# Editing a minibinder against ribosomal RNA small subunit methyltransferase G

The starting design is a 63-residue minibinder that lays two helices against its target, bacterial ribosomal RNA small subunit methyltransferase G.

Target sequence: MRGAKLIEQRRLLVSGVHGLGLKIGKKELSKLDLYTQTLLEWSNRINLTGHRDQERIEIFHYLDSLSLFETGEIHPGLSVLDVGSGAGFPGLPLRIFEPALEMTLLESSGKKGFFLRYLVRILELPDVKIEIAQAKDFTRETEASFDRIVCRAVGSLFKVCSWTVSLLKPGGLFLFQKSRKVDTEIQENKNALQRLGLTVREAIPLSVPYLDRPRYAVIIEKIKK

Starting design: MIVMSAKQRKLLDMIFEIFSIYDSDNKDDDDDDDKLSPKTFDELMKLMDKLMDDIKEDKKKKQ

Folding the sequences together gives this model.
């Protein structure tokens, strides 16, 4: 039973990736298998995820992260910052499926930062930068250098924007993953976002395979000057 | 999965336990903790990086 379920779960991942219009080969599958094994090994020591089995990790983390490709705003060669990366989501799945991304993972937790450094070595992704800092502290020490700032499961999109807008290049984009439309939050902060030089372009639904909950990407653009 | 010596694993675990003291998720922002200095934290991260390089080299030698 469990061997057949694991095979079924791998076929579920492959089918889900194809449902997103992405290709998956041996290299991506091998890295995701190792990612899952490492997450499960470390979940007893670090609060990395509430999802304790391969199928839930594949749906709620890998396929959810990869659904950001549906925005059409993630391209080869972009410099990307993942704010509050946690166990590497969404940044690492994006980097695994688009190897030409220049990826930086920002995480304030020492335990999670240790895990991320261990993980990128295990996955043979040494070019991925791991920054262990509060977002406000990282911003004070870093010039504008990112084409995209991605963020999942962080409470206030306005706070993240206010902390990190200076890191975004003119014309760059924030991509926020949300589990519901944030029309009220957007409307309440519209003027404040405009004073930061930011315009909300849209909130688009994300089609996460096998997930029966709504997911959205909120796309916020930094004005060109 | 990852093959490492008993000494390498013990050192990795020790480094992790030290980082557990630094982890803000387990504590409020209280300044009276026995926290590692930023310099010592950076040195431990460099030590962890070197340890992972050594583990990777040992894997290549076995292949």
């Amino acid at each position: 039973m469990r061997g057949a379920k694991l095979i079924e779960q791998r076929r579920l991942l492959v089918s889900g990736v194809h449902g997103l219009g992405l290709k998956i080969g041996k290299k991506e599958l091998s890295k995701l298998d190792l990612y899952t094994q490492t997450l499960l090994e470390w979940s007893n020591r670090i609060n990395l995820t509430g999802h304790r089995d391969q199928e839930r990790i594949e749906i709620f983390h890998y396929l959810d992260s990869l659904s950001l490709f549906e925005t059409g705003e993630i391209h080869p060669g972009l410099s990307v910052l993942d704010v509050g990366s946690g166990a590497g989501f969404p940044g690492l799945p994006l980097r695994i499926f688009e190897p030409a991304l220049e990826m930086t993972l920002l995480e304030s937790s020492g335990k999670k930062g240790f895990f991320l450094r261990y993980l990128v070595r295990i996955l043979e992704l040494p070019d991925v930068k791991i920054e262990i800092a509060q977002a406000k502290d990282f911003t004070r020490e870093t010039e504008a250098s990112f084409d995209r700032i991605v963020c999942r499961a962080v409470g206030s999109l306005f706070k993240v924007c206010s902390w990190t807008v200076s890191l975004l290049k003119p014309g760059g984009l924030f991509l926020f993953q949300k589990s519901r439309k944030v029309d009220t939050e957007i409307q309440e902060n519209k003027n404040a976002l405009q004073r930061l030089g930011l315009t909300v372009r849209e909130a688009i639904p994300l089609s996460v395979p096998y997930l029966d909950r709504p997911r959205y990407a909120v796309i916020i653009e930094k004005i060109k000057k | 999965m990852i093959v490492m010596s008993a000494k390498q694993r013990k050192l990795l675990d020790m480094i992790f336990e030290i980082f557990s003291i630094y982890d803000s998720d387990n504590k409020d922002d209280d300044d009276d903790d026995d926290k590692l200095s930023p310099k010592t934290f950076d040195e431990l991260m460099k030590l962890m990086d070197k340890l992972m390089d050594d583990i990777k080299e040992d894997k290549k030698k076995k292949q």

The binder's first helix brings L12, I15, F16 and F19 around the target's F114, with F16 also reaching target W42, R45, I46 and K111. From the second helix, F41, M45, M48 and M52 cover target F114, R117, Y118, R121 and I132. Binder D13 forms a salt bridge with target R45, D49 with R117 and R121, and D53 with R121.

Every structure and outcome here is a computer prediction, and nothing has been measured. Each design edits the incumbent, the best binder so far, and is compared with it.

## F19W

What does a tryptophan do at this position on the first helix? F19W is predicted to be deleterious. The original phenylalanine rests against target F114, whereas the edited binder cannot be placed reliably. The larger indole ring may not fit, though there are no dependable contacts to confirm this.

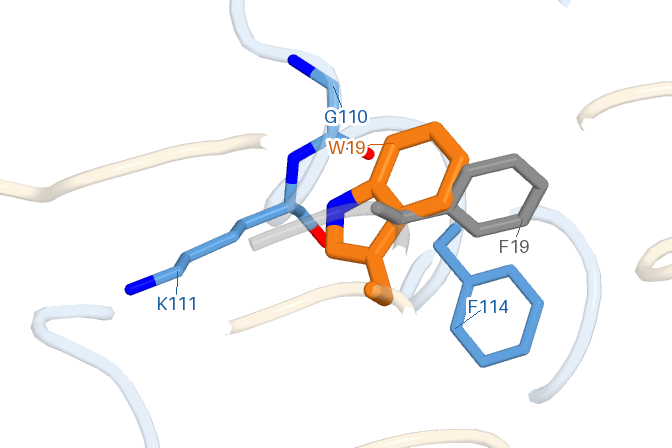
F19W beside target G110, K111 and F114, with the old side chain in gray, the new one in orange and target residues in blue. Here and below, any dashes link polar atoms that lie close in one sampled model; some don't hold up in repeat predictions, and the text doesn't count them.

## F16M

How does a flexible chain compare with a ring in the first helix? F16M is predicted to be neutral. Methionine keeps target W42 and R45 but gives up I46, K111 and F114. As the pose shifts, binder L12 leaves target F114 and M48 leaves R117, while M48 gains W42 and M52 gains I122. These gains may offset the losses. The incumbent stays.

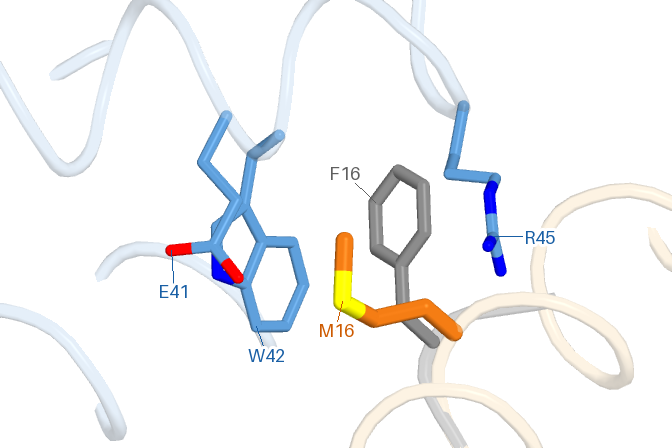
F16M with target E41, W42 and R45, the old binder superimposed on the new pose.

## M48I

What follows from putting isoleucine in the middle of the second helix? With M48I, the modelled interaction gets weaker. Methionine lies across target F114, R117 and Y118, and no trustworthy pose emerges without it. Isoleucine is just as nonpolar but shorter and branched near the backbone, so shape probably matters here.

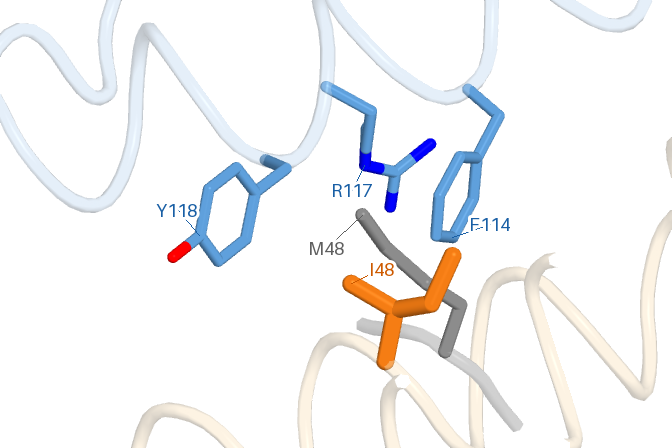
M48I alongside target F114, R117 and Y118.

## S20T, M48K and D53E

How do S20T, M48K and D53E fare together? The set is predicted to be deleterious. In the incumbent, S20 grazes target K111, M48 sits against F114, R117 and Y118, and D53 pairs with R121. The new design's placement is uncertain. Lysine would bring positive charge to an aromatic patch flanked by arginines, a plausible problem, but no edit is isolated.

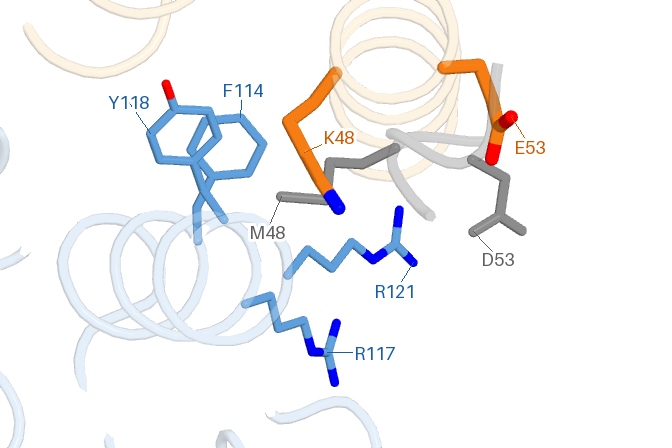
M48K and D53E near target F114, R117, Y118 and R121.

## F16M, D25G and D49N

What happens when F16M is combined with D25G and D49N? The modelled interaction is about as strong as before. M16 again holds only target W42 and R45, and G25 drops the aspartate's faint contact with target S109. N49 replaces salt bridges to target R117 and R121 with a hydrogen bond to R121. Elsewhere, binder F41 gains target F114 as L12 loses it, and D13 comes near the like-charged target E41. The charge at 49 seems dispensable in this combination, which is not kept.

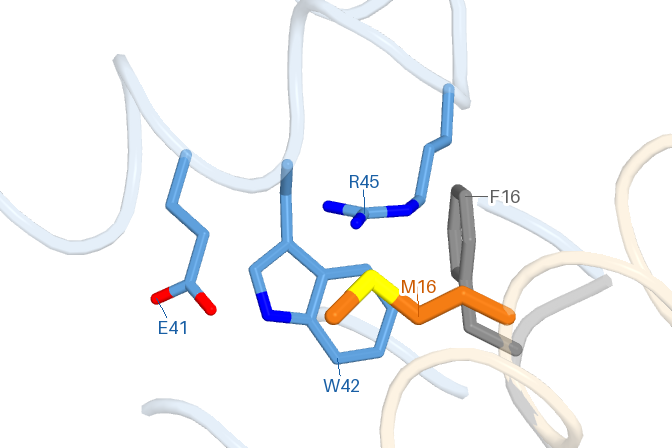
F16M and target E41, W42 and R45, with the old binder overlaid on the new pose.

## F19M

How does methionine do at position 19? The prediction for F19M is neutral. M19 touches target F114 as the phenylalanine does, although binder L12 and F16 lose that ring. A flexible nonpolar chain appears to fit where tryptophan does not. The incumbent is unchanged.

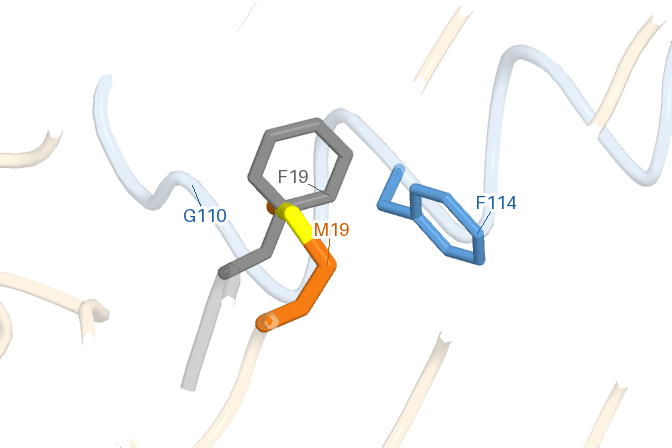
F19M next to target G110 and F114.

## D13E

What difference does one more methylene make to an acid on the first helix? D13E is predicted to be strongly beneficial, and this design becomes the incumbent.

Both acids form a salt bridge with target R45, but the pose shifts with glutamate. Binder L12 gains target W42, and F19 gains W42 and I46. Meanwhile, L12 and F16 leave target F114, and F16 leaves I46. The longer side chain may let the helix settle against W42 while keeping its charge pair. Glutamate also generally suits a helix better than aspartate.

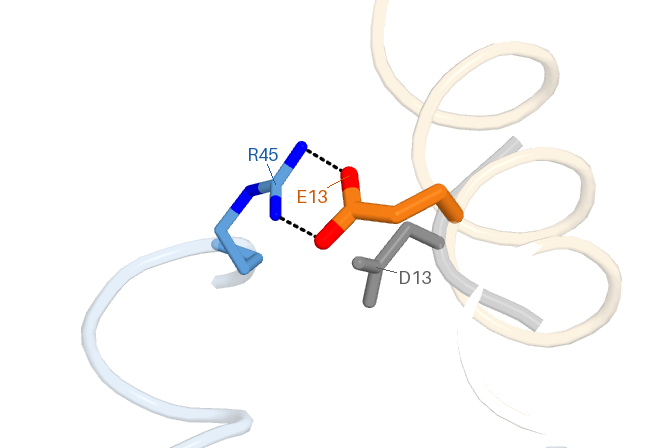
D13E and target R45, with the old binder superimposed on the new pose.

## F41V

What does valine do early in the second helix? The modelled interaction gets much weaker with F41V. In the incumbent, the phenylalanine sits against target F114 and I132, whereas valine only brushes G110 and I132. Binder M48 also loses target R117 and R121. Valine is probably too short to fill the space and support this helix against the target.

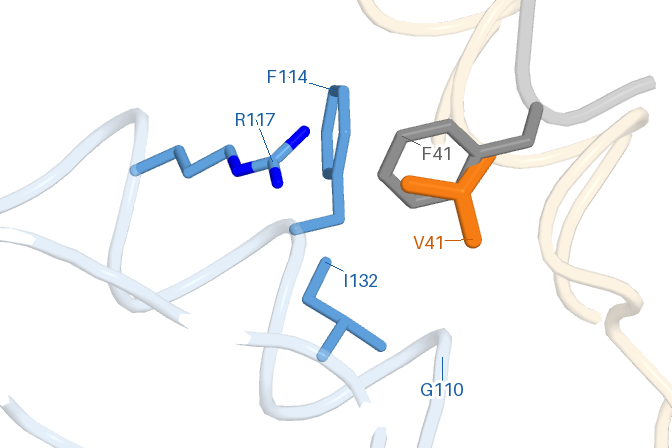
F41V among target G110, F114, R117 and I132.

## L36T

How does threonine fare in the loop between the helices? L36T is predicted to be deleterious. Leucine covers target G110 and K111, while threonine makes no lasting contact. Glycine leaves the backbone exposed and lysine has a long hydrocarbon stem, so this spot likely suits a larger nonpolar side chain.

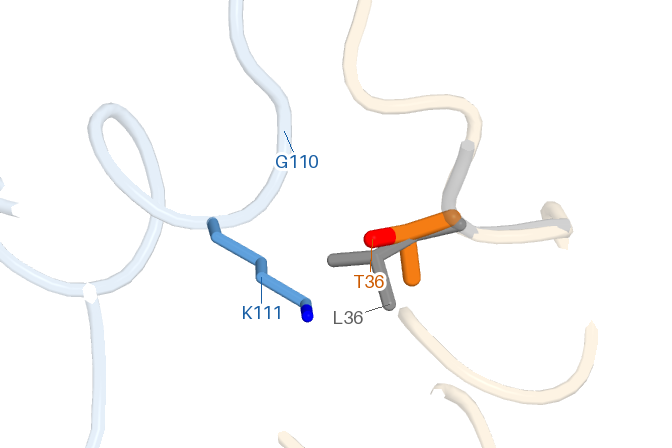
L36T beside target G110 and K111.

## L12W, F16M and L51E

What comes of making L12W, F16M and L51E at once? The modelled interaction gets far weaker. Beforehand, L12 meets target W42 and Y118, F16 meets W42 and R45, and L51 skims Y118. Afterwards, the binder has no reliable pose. F16M is neutral in the starting design, so suspicion falls on the bulk at 12 or the charge at 51, but the causes cannot be separated.

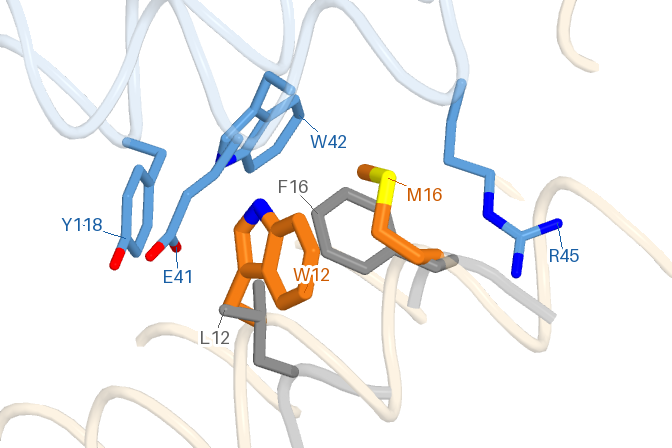
L12W and F16M with target E41, W42, R45 and Y118.

## F19M alongside E13

What does F19M do now that the binder carries E13? It is again predicted to be neutral. Position 19 now reaches target W42, I46, K111 and F114, and methionine keeps all four. Nonpolar bulk seems to count for more than aromaticity here. The incumbent retains phenylalanine.

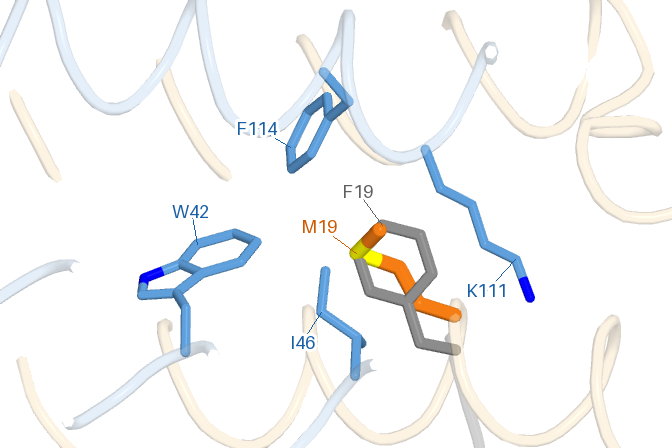
F19M surrounded by target W42, I46, K111 and F114.

## I2L, L36F and F41M

How does the binder respond to I2L, L36F and F41M? The modelled interaction gets stronger, and all three edits enter the incumbent.

Near the N-terminus, L2 trades the isoleucine's contacts with target L34 and I122 for a backbone hydrogen bond to Q37. F36 covers target G110 and K111, as leucine does. M41 lightly touches target G110, F114, R117 and I132, in place of the phenylalanine's firmer hold on F114 and I132. Binder D34 also gains a backbone-to-backbone hydrogen bond with target G110. A better-seated loop could explain the gain, but no single edit can be credited.

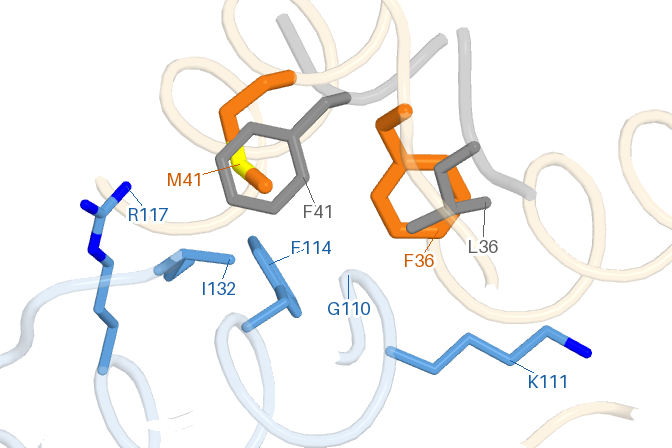
F41M and L36F with target G110, K111, F114, R117 and I132.

## D32S

What is the effect of removing one charge from the acidic loop? D32S leaves the modelled interaction essentially unchanged. Neither aspartate nor serine keeps a contact with the target, which probably explains the indifference. The edit is not adopted.

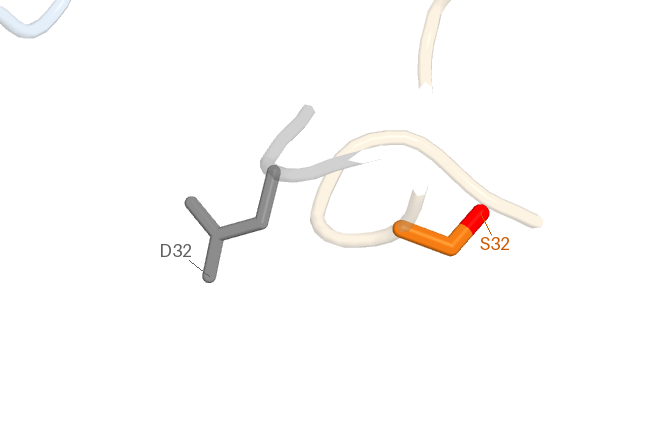
D32S, with the old binder overlaid on the new pose and no target residue near enough to draw.

## E13M, D31S and M52Q

Where do E13M, D31S and M52Q take the design? Together they are predicted to be strongly deleterious. M13 still lies against target R45 but cannot form a salt bridge. Q52 touches and hydrogen-bonds to target R121, yet loses the methionine's contacts with Y118 and I122. Loop position 31 stays clear of the target either way. The lost charge pair and the lost nonpolar cover are both plausible causes.

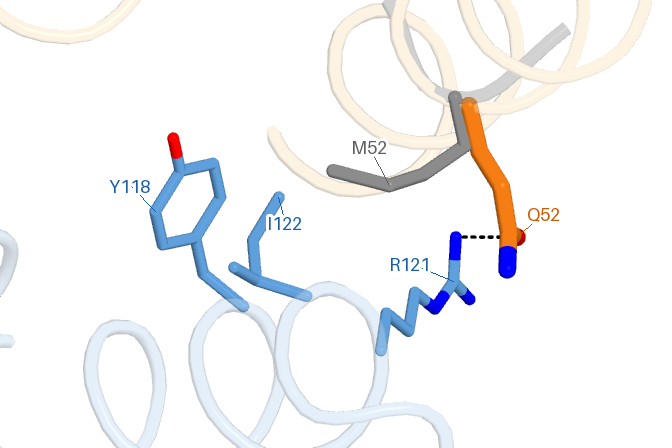
M52Q near target Y118, R121 and I122.

## E13Q, I15M and F16L

What do E13Q, I15M and F16L do to the first helix's interface? The modelled interaction becomes much weaker. Q13 has glutamate's length without its charge and only grazes target R45. M15 adds target W42 and Y118 to its contact with F114, and L16 keeps W42 and R45. Binder L2 gains target I122, while M45 loses R117. As in the previous design, a large decline accompanies loss of the acid at 13, which suggests its importance without isolating it.

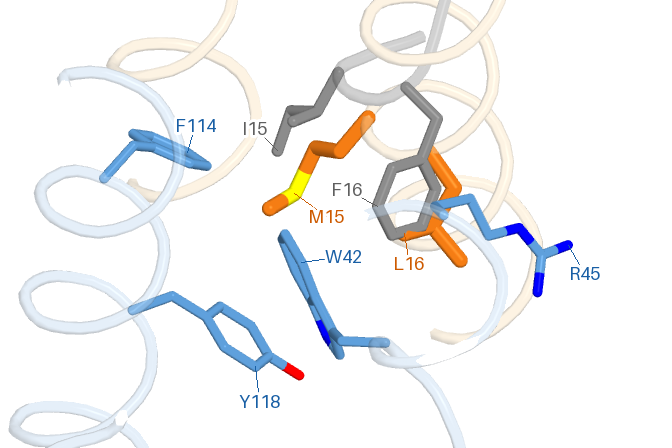
I15M and F16L with target W42, R45, F114 and Y118.

## D31H, D33S and F36L

How do the loop edits D31H, D33S and F36L play out? Their combined effect is predicted to be neutral, so the incumbent stands. Position 31 remains away from the target, and S33 gives up the aspartate's slight contacts with target S108 and Q134. L36 keeps target G110 but loses K111, while binder M41 settles against target F114. A ring at 36 does not appear essential.

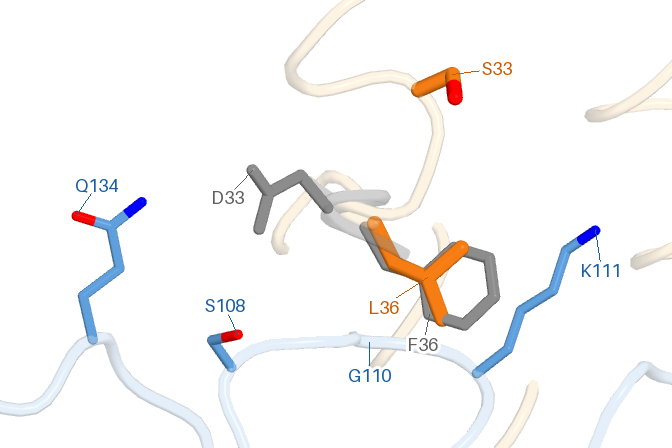
F36L and D33S near target S108, G110, K111 and Q134.

## L12Y, F19Q and F36M

What is the result of L12Y, F19Q and F36M? This combination is predicted to be highly deleterious. Where leucine rests on target W42, Y12 hydrogen-bonds to E41 and W42 and touches Y118. Q19 only brushes target W42, I46 and F114 and loses K111. M36 preserves the contacts with target G110 and K111. Binder M41 gains firmer contact with target F114, but R9 loses its salt bridge to target E41. A polar amide in the nonpolar site at 19 is a likely cost, though the tyrosine may contribute.

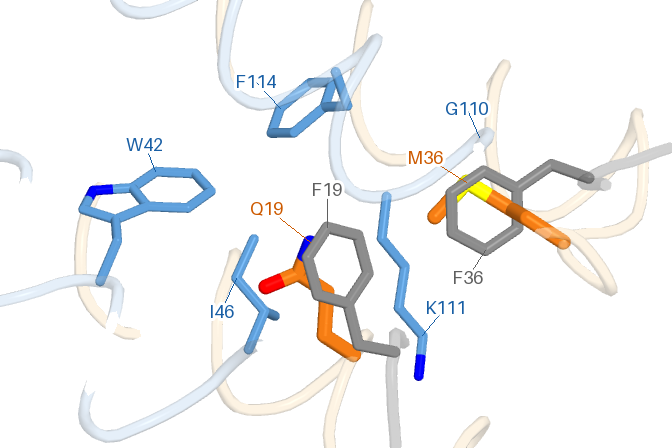
F19Q and F36M with target W42, I46, G110, K111 and F114.

## What this target wants from a binder

The best design overall carries I2L, D13E, L36F and F41M. Its interface is modelled with confidence, and its predicted interaction is far stronger than the starting design's.

Final design: MLVMSAKQRKLLEMIFEIFSIYDSDNKDDDDDDDKFSPKTMDELMKLMDKLMDDIKEDKKKKQ

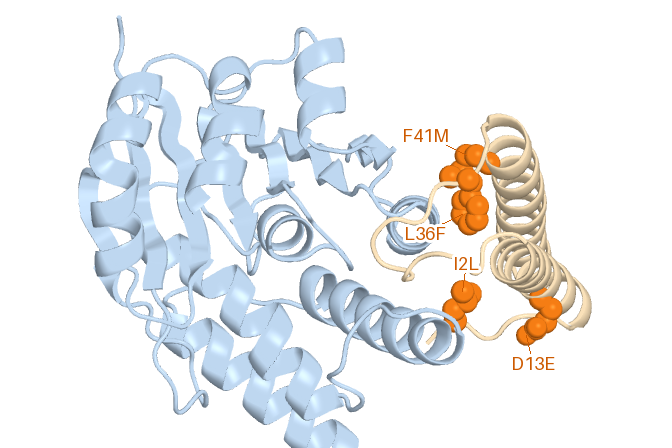
The final complex, with the target in pale blue, the binder in pale orange and side chains that differ from the start as orange spheres.

The predictions favor a nonpolar face over target W42, I46, F114 and Y118, supplied by binder positions 12, 15, 16, 19, 44, 45, 48, 51 and 52. Phenylalanine or methionine suits 19, and also 16 in the starting design, while methionine suits 48. Position 41 appears to need more reach than valine offers, which phenylalanine and methionine provide. In the loop, phenylalanine or leucine at 36 covers target G110.

Around that face, the clearest predicted preference is for glutamate at binder position 13, opposite target R45. The final model also pairs binder R9 with target E41, D23 with K111, D49 with R121 and K59 with E124, though none of these bridges is tested alone. Binder D34 hydrogen-bonds to target S109 and G110, whereas loop positions 31 to 33 seem tolerant.

The predictions argue against tryptophan at 19, threonine at 36, valine at 41 and isoleucine at 48. With less certainty, because the edits come in groups, they also disfavor removing the charge at 13, placing large aromatics at 12, and putting polar or charged side chains at 19, 48, 51 or 52.